Side-chain changes in a minibinder against a MarR family regulator

The surface this binder covers belongs to a DNA-binding transcriptional regulator of the MarR family. It is built mostly from helices, with a patch of aliphatic and aromatic side chains bordered by arginines and acidic residues. The binder has 63 residues, arranged as three helices and a trailing loop.

Target sequence: MSEGSPVSGAIGVESSLGYFLSTARNVLAARMDRAVAPLGLTSSQIGVILLLWFGRARTPFEMSRALSYDTGSMTRMLDRLEKKGFVDRQRSSADRRVVELALTAQGQDAARQLPALIDAVLREQLHGFSADDVATLVRLLQRFIANDPATDAICTGAGGCPQAQPGNNGSP

Starting binder: ESLEEAMQRIYDRWQNGEITSEELMDEFRAAVDEAYEKHGVTRQEVAKLVHAFFGFAPPLRSQ

A model of the two together, with the target as the first chain:
Amino acid sequence: MSEGSPVSGAIGVESSLGYFLSTARNVLAARMDRAVAPLGLTSSQIGVILLLWFGRARTPFEMSRALSYDTGSMTRMLDRLEKKGFVDRQRSSADRRVVELALTAQGQDAARQLPALIDAVLREQLHGFSADDVATLVRLLQRFIANDPATDAICTGAGGCPQAQPGNNGSP
Amino acid sequence: ESLEEAMQRIYDRWQNGEITSEELMDEFRAAVDEAYEKHGVTRQEVAKLVHAFFGFAPPLRSQ
């Protein structure tokens, strides 16, 4: 594991990485909360709105699986979104025991606005970054994520996406 | 063309100012629908792409 420095026991940037990753996530979420608050949303609700826009998850169970979220917490979040007028629940015509979710017109309007709001947040947070800085940051984070062989990394599509599958992972 | 490649192409047009946020979302939905009909994408694959293109971490997993 050591890559060529004869340094033992030193505290370095690697020992603080978890702190910076957690802090960066929290900073982004807080800024996003402020950006979507005028729509009546919180940052935690954005993923639900976006997935319903694409129509590939339509039940609370499917939504919780797609977002890796526990079903009880998902149900409570969906209750709040329904009360706020973003989401409707309907019984499936194919199976009346099944409740299906759909965006209301208000939910669809919100979904259409999210890319611009997210971009504005990211542009502010990336002030002073070059395009190369951003590409490098993304690439390094993708490599970090891919080192867990149980994880399917998503390439962000600027090209140059590293292989997510560990084809030569020969761990002793 | 994979779903990810189609979405990247649409995203680049939005980044270049060629389409609006509303058009981006409509074109993204059309691309997902087409990929589902032709290739059978999973809900989790769509969720991963949504997070990748919108730069947003999912809610933390409960215990």

All structures and effects on binding described here are computed predictions, with no laboratory measurement behind them. Each mutant is compared with the parent, meaning the best design up to that point, and mutations always refer to the binder.

1. R43L changes an arginine in the third helix that forms a salt bridge with target E62, hydrogen bonds to the backbone of target R56 and touches target A57. The mutation is predicted to improve binding and is carried forward. Leucine stays against those residues and also reaches target L51 and A66, which suggests that nonpolar contact is worth more here than the polar bonds given up.

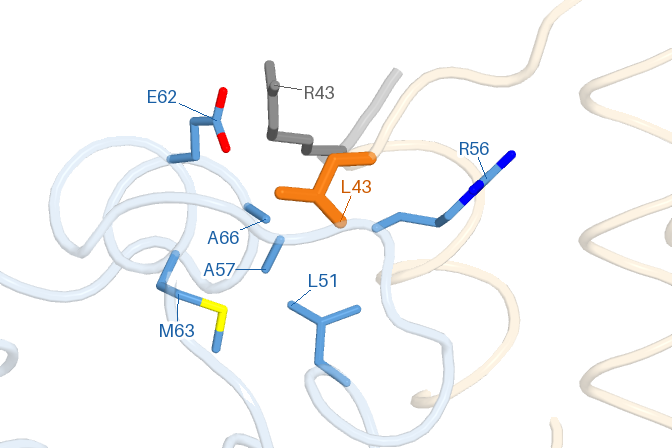
R43L, with the old side chain in gray, the new one in orange and target L51, R56, A57, E62, M63 and A66 in blue. Only one of the repeated predictions is pictured each time, with dashes for its possible hydrogen bonds; the discussion ignores those that don't recur across predictions.

2. W14Y and F54D alter two binder aromatics: W14 rests on target P115 and D119, and binder F54 on target L50, P115 and I118. The mutant ranks worse. The binder shifts, its tyrosine retaining only target D119 and its aspartate meeting target I46. Placing a charge among hydrophobic side chains is a likely cost, though the smaller ring at position 14 may contribute.

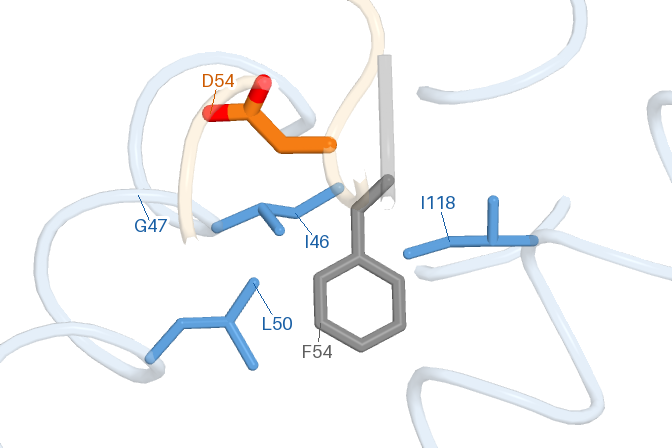
F54D near target I46, G47, L50 and I118, with the old binder overlaid on the new pose.

3. M7F and F28M exchange residue types between the first two helices. Binder M7 has no stable contact with the target, while binder F28 leans on target F54. The pair comes out ahead in the prediction and joins the parent. Both new side chains touch target F54, so they may enclose its ring more fully, but neither mutation can be credited alone.

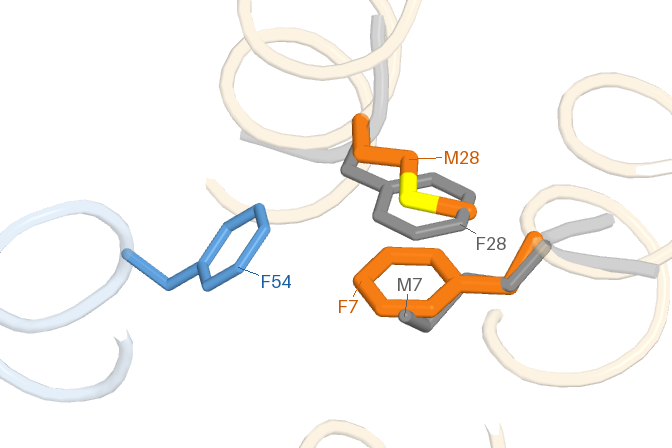
M7F and F28M beside target F54.

4. R29M replaces an arginine lying across target W53 and F54, and V46A trims a valine that touches target L51 and F54. Together they are predicted to impair binding. Methionine keeps only target W53, and alanine just grazes its neighbours. Thinner coverage of target L51 and F54 is a plausible cause.

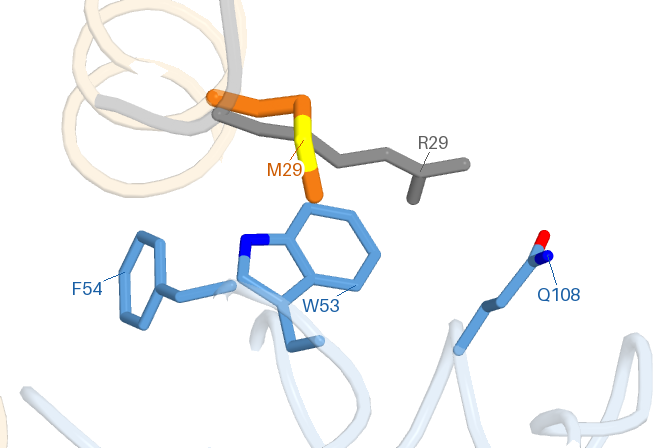
R29M with target W53, F54 and Q108.

5. K48N changes a lysine with no consistent partner in this parent, and P59A a loop proline that brushes target R25, S44, S68 and Y69. The ranking is essentially unchanged, and the parent stays. Asparagine finds no partner either and alanine remains at the fringe, so there seems to be little to gain or lose.

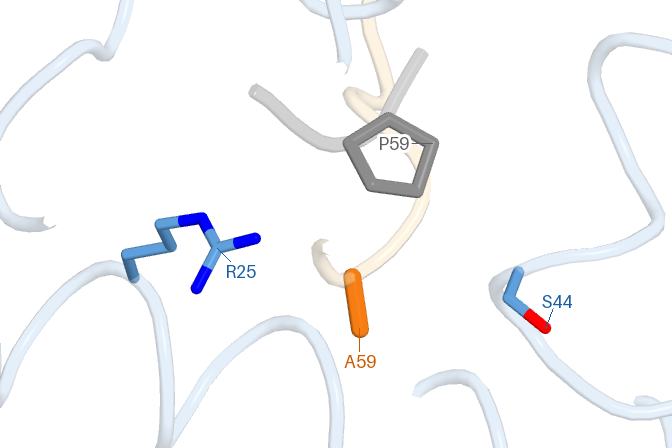
P59A near target R25 and S44, with the old binder overlaid on the new pose.

6. L24I and M25R alter neighbours in the second helix. Binder L24 touches target P115, and binder M25 nestles among target W53, A111, R112 and P115. The mutant ranks far worse. In a shifted pose, isoleucine leaves target P115, arginine retains only target W53, and the salt bridge from binder D26 to target R112 disappears. A charged group probably suits the methionine's largely nonpolar pocket poorly, although isoleucine may share the blame.

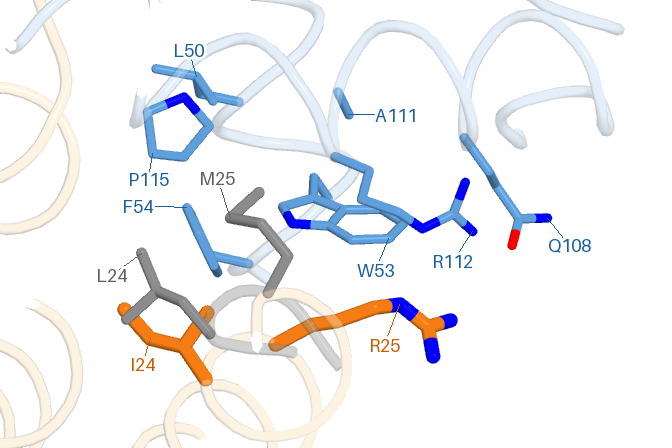
L24I and M25R among target L50, W53, F54, A111, R112 and P115.

7. M28Y puts an aromatic ring back where methionine meets target F54. It is inferior by the score. Tyrosine still touches that residue, but the binder moves and its S21 loses a hydrogen bond to the backbone of target R112. With binder F7 already against the same target ring, there may be too little room for another bulky group.

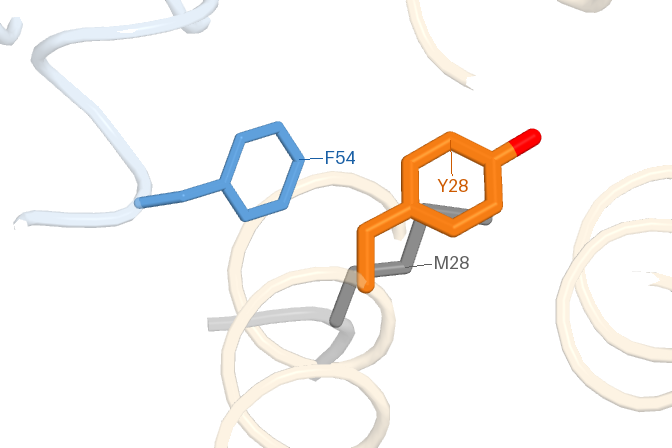
M28Y next to target F54.

8. S21F replaces a serine that hydrogen bonds to the target backbone at R112 and A116, while S62K changes a tail residue with no regular contact. This mutant comes out far behind in the prediction. Phenylalanine touches target A116 without those bonds, lysine skims target S68 and Y69, and binder W14 and L24 both leave target P115 as the pose changes. The large ring plausibly pries open a close approach between helices, though it is not tested alone.

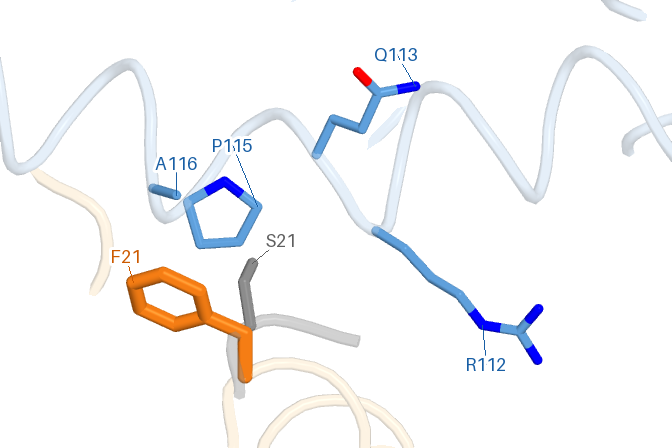
S21F with target R112, Q113, P115 and A116.

9. Y36R replaces a tyrosine in the second helix that lies against target R56. The mutant is superior by the score and becomes the parent. The new arginine hydrogen bonds to the backbone of target F54, and binder R29 gains contact with target R56. Backbone carbonyls near the end of a helix are good acceptors, which may outweigh the repulsion from nearby target R56 and R58.

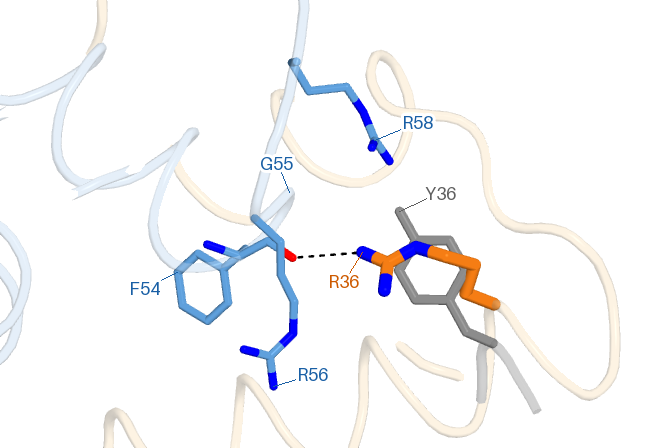
Y36R with target F54, G55, R56 and R58.

10. Q15R changes a glutamine in faint contact with target D119, and K48L a lysine that now touches target A158. The combination is predicted to impair binding. Neither new residue holds on to the target, and binder R36 loses its backbone hydrogen bond. That indirect loss may matter, but the contacts do not show which mutation causes it.

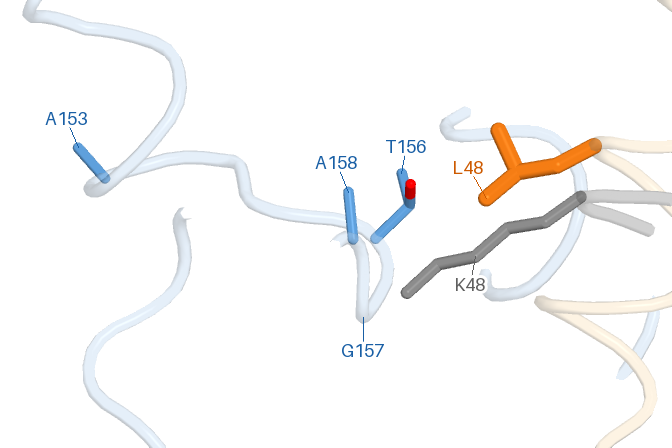
K48L near target A153, T156, G157 and A158.

11. L24R puts a charge where leucine rests on target P115. It ranks worse. Arginine forms a salt bridge with target D119, yet target P115 loses contact with both this position and binder W14, and binder S21 loses its bond to target R112. An added ion pair apparently does not repay the disturbed fit around the proline.

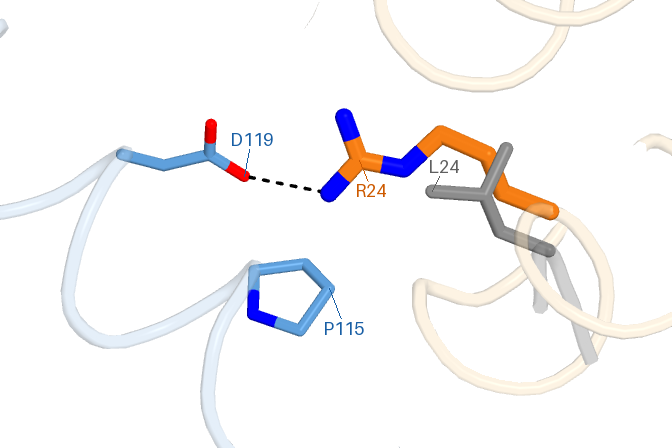
L24R beside target P115 and D119.

12. Q15I replaces the glutamine that brushes target D119, and M25F the methionine surrounded by target W53, F54, A111, R112 and P115. The pair is predicted to impair binding severely. Isoleucine makes no lasting contact, while phenylalanine stays in the pocket, gaining target L50 and losing target R112. Binder F54 meanwhile loses target L50, and binder S21 its bond to target R112. A rigid ring may fit less well than flexible methionine, though the effect of Q15I cannot be separated.

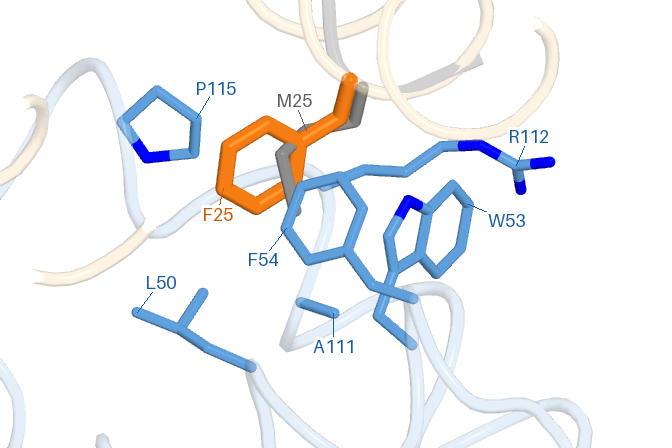
M25F among target L50, W53, F54, A111, R112 and P115.

13. L43A shortens the leucine that sits against target L51, R58, E62, M63 and A66. The mutant comes out behind in the prediction. The binder shifts, and alanine reaches only target R56 and A57. Being nonpolar seems insufficient here without the bulk to fill the site.

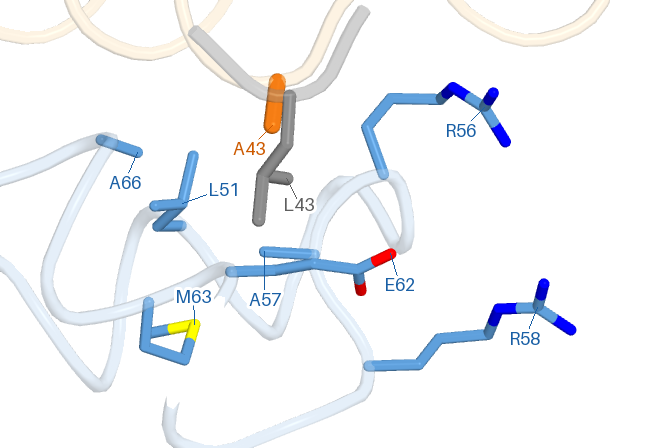
L43A with target L51, R56, A57, R58, E62, M63 and A66.

14. R29Y and R36S remove two binder arginines, the first lying along target W53, F54 and R56, the second bonded to the backbone of target F54. The result is inferior by the score. Tyrosine keeps target W53 and R56 but loses target F54, and serine has no stable contact. Any relief of charge repulsion appears too small to offset the lost interactions.

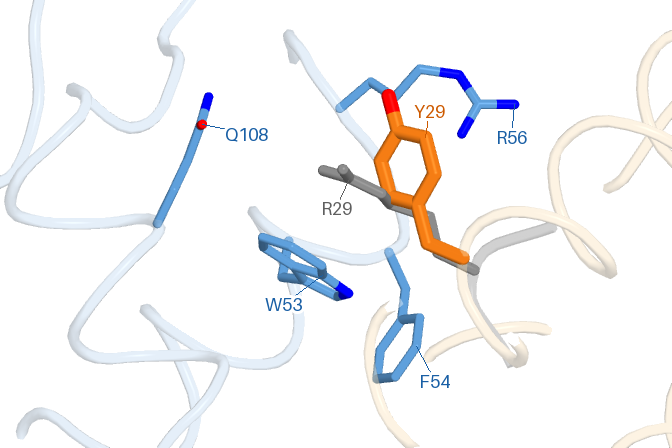
R29Y with target W53, F54, R56 and Q108.

15. R61L changes a tail arginine that touches target S68. The prediction is about level, so the parent is retained. Leucine has no settled contact with the target, which suggests that the arginine's contribution is small.

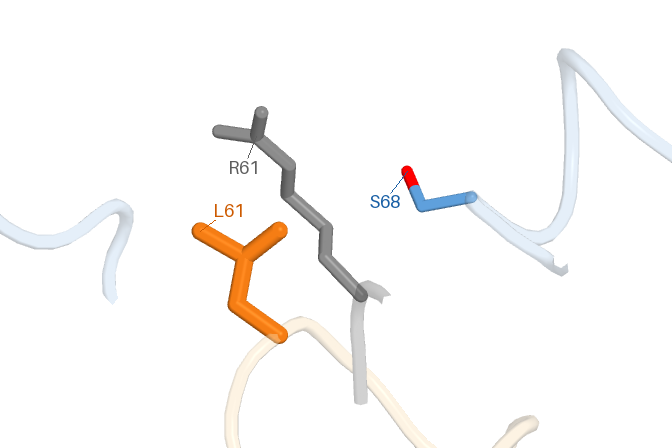
R61L near target S68.

16. R61M swaps the same arginine, beside target S68, for methionine. This mutant ranks about the same as the parent and is not kept. Methionine reaches target Y69 and S73 in a shifted pose, while binder F56 trades target M32 for G47. The tail seems able to exchange contacts with little net effect.

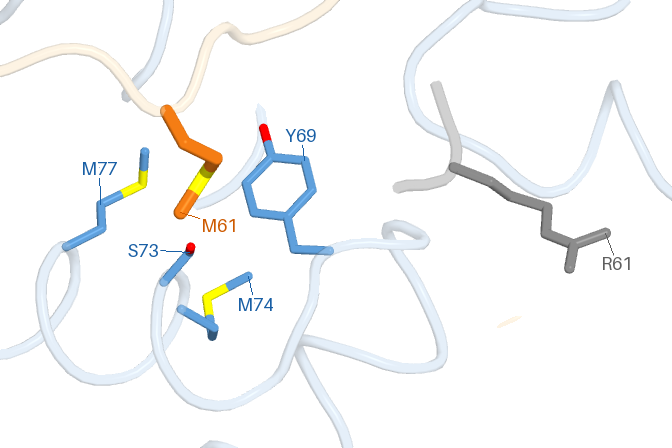
R61M near target Y69, S73, M74 and M77, with the old binder overlaid on the new pose.

17. L43N puts a polar amide where leucine meets target L51, R58, E62, M63 and A66, and L60A shortens a tail leucine with no regular partner. The mutant ranks far worse. The binder moves, with asparagine leaving those neighbours to hydrogen bond to the backbone of target R56 and alanine grazing target S68 and D152. Vacating the leucine's site probably hurts, as with L43A, but the larger drop could involve either mutation.

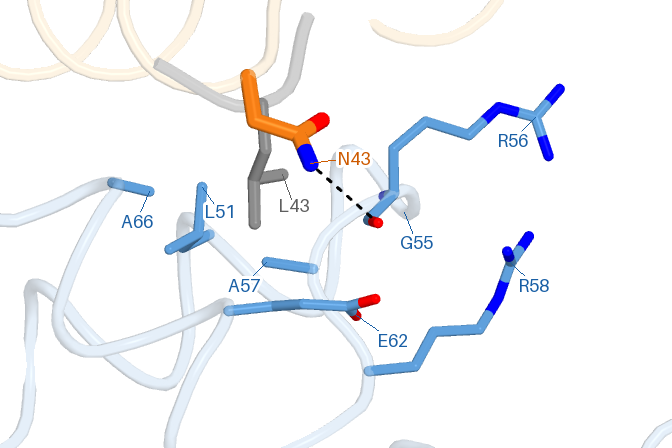
L43N with target L51, G55, R56, R58, E62 and A66.

18. W14Y and L43A shrink the tryptophan on target P115 and D119 and the leucine between target L51, M63 and their neighbours. The mutant comes out behind in the prediction. Tyrosine makes only glancing contacts, alanine again sits by target R56 and A57, and the altered pose loses the salt bridge from binder D33 to target R56. L43A is unfavourable alone, so the share due to W14Y is unclear.

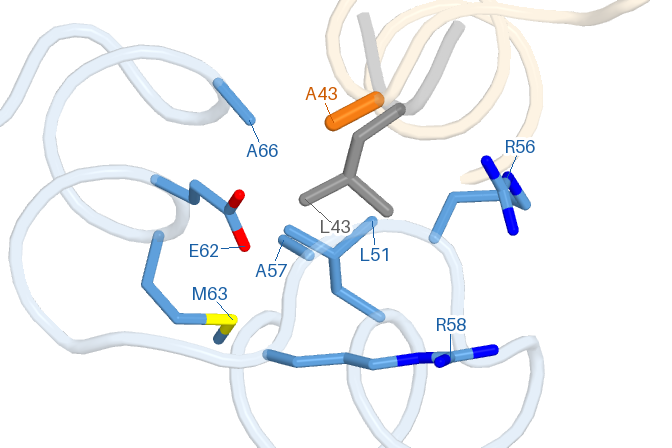
L43A in the double mutant, with target L51, R56, A57, R58, E62, M63 and A66.

The best design overall is mutant 9, which carries M7F, F28M, Y36R and R43L. It ranks far better than the starting binder, and its interface is predicted with confidence.

Final binder: ESLEEAFQRIYDRWQNGEITSEELMDEMRAAVDEAREKHGVTLQEVAKLVHAFFGFAPPLRSQ

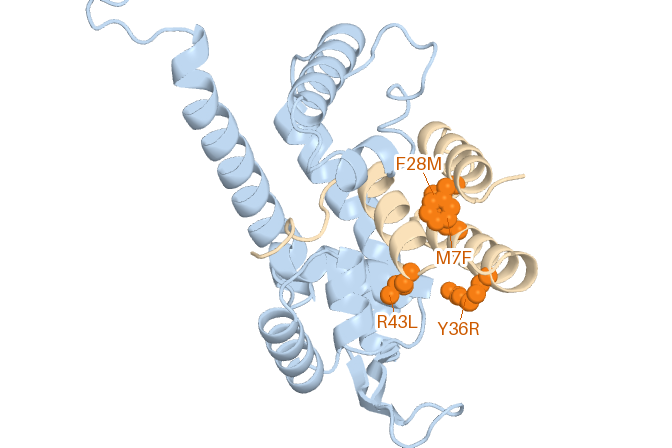
The whole final complex, with the target in pale blue, the binder in pale orange and the side chains that differ from the start as orange spheres.

The predictions favor a binder that covers target L50, L51, W53 and F54 with well-fitted nonpolar groups. The clearest case is binder position 43, where leucine beats both arginine and alanine. Binder F7 and M28 are favored as a pair around target F54, with binder V46 and F54 adding to the hydrophobic face. Near target R112 and P115, the preferred binder has flexible methionine at 25, leucine at 24, tryptophan at 14 and a small hydrogen-bonding serine at 21, although of these only position 24 is tested alone.

At the rim, the predictions favor arginine at binder position 36 reaching the target backbone, and the best model retains salt bridges from binder D26 and D33 to target R112 and R56. Binder tail positions 59 and 61 tolerate the changes tried. The changes to avoid, some inferred from paired mutations, are charges at binder positions 24, 25 and 54, bulky rings at 21 and 25, tyrosine at 28, and small or polar residues at 43.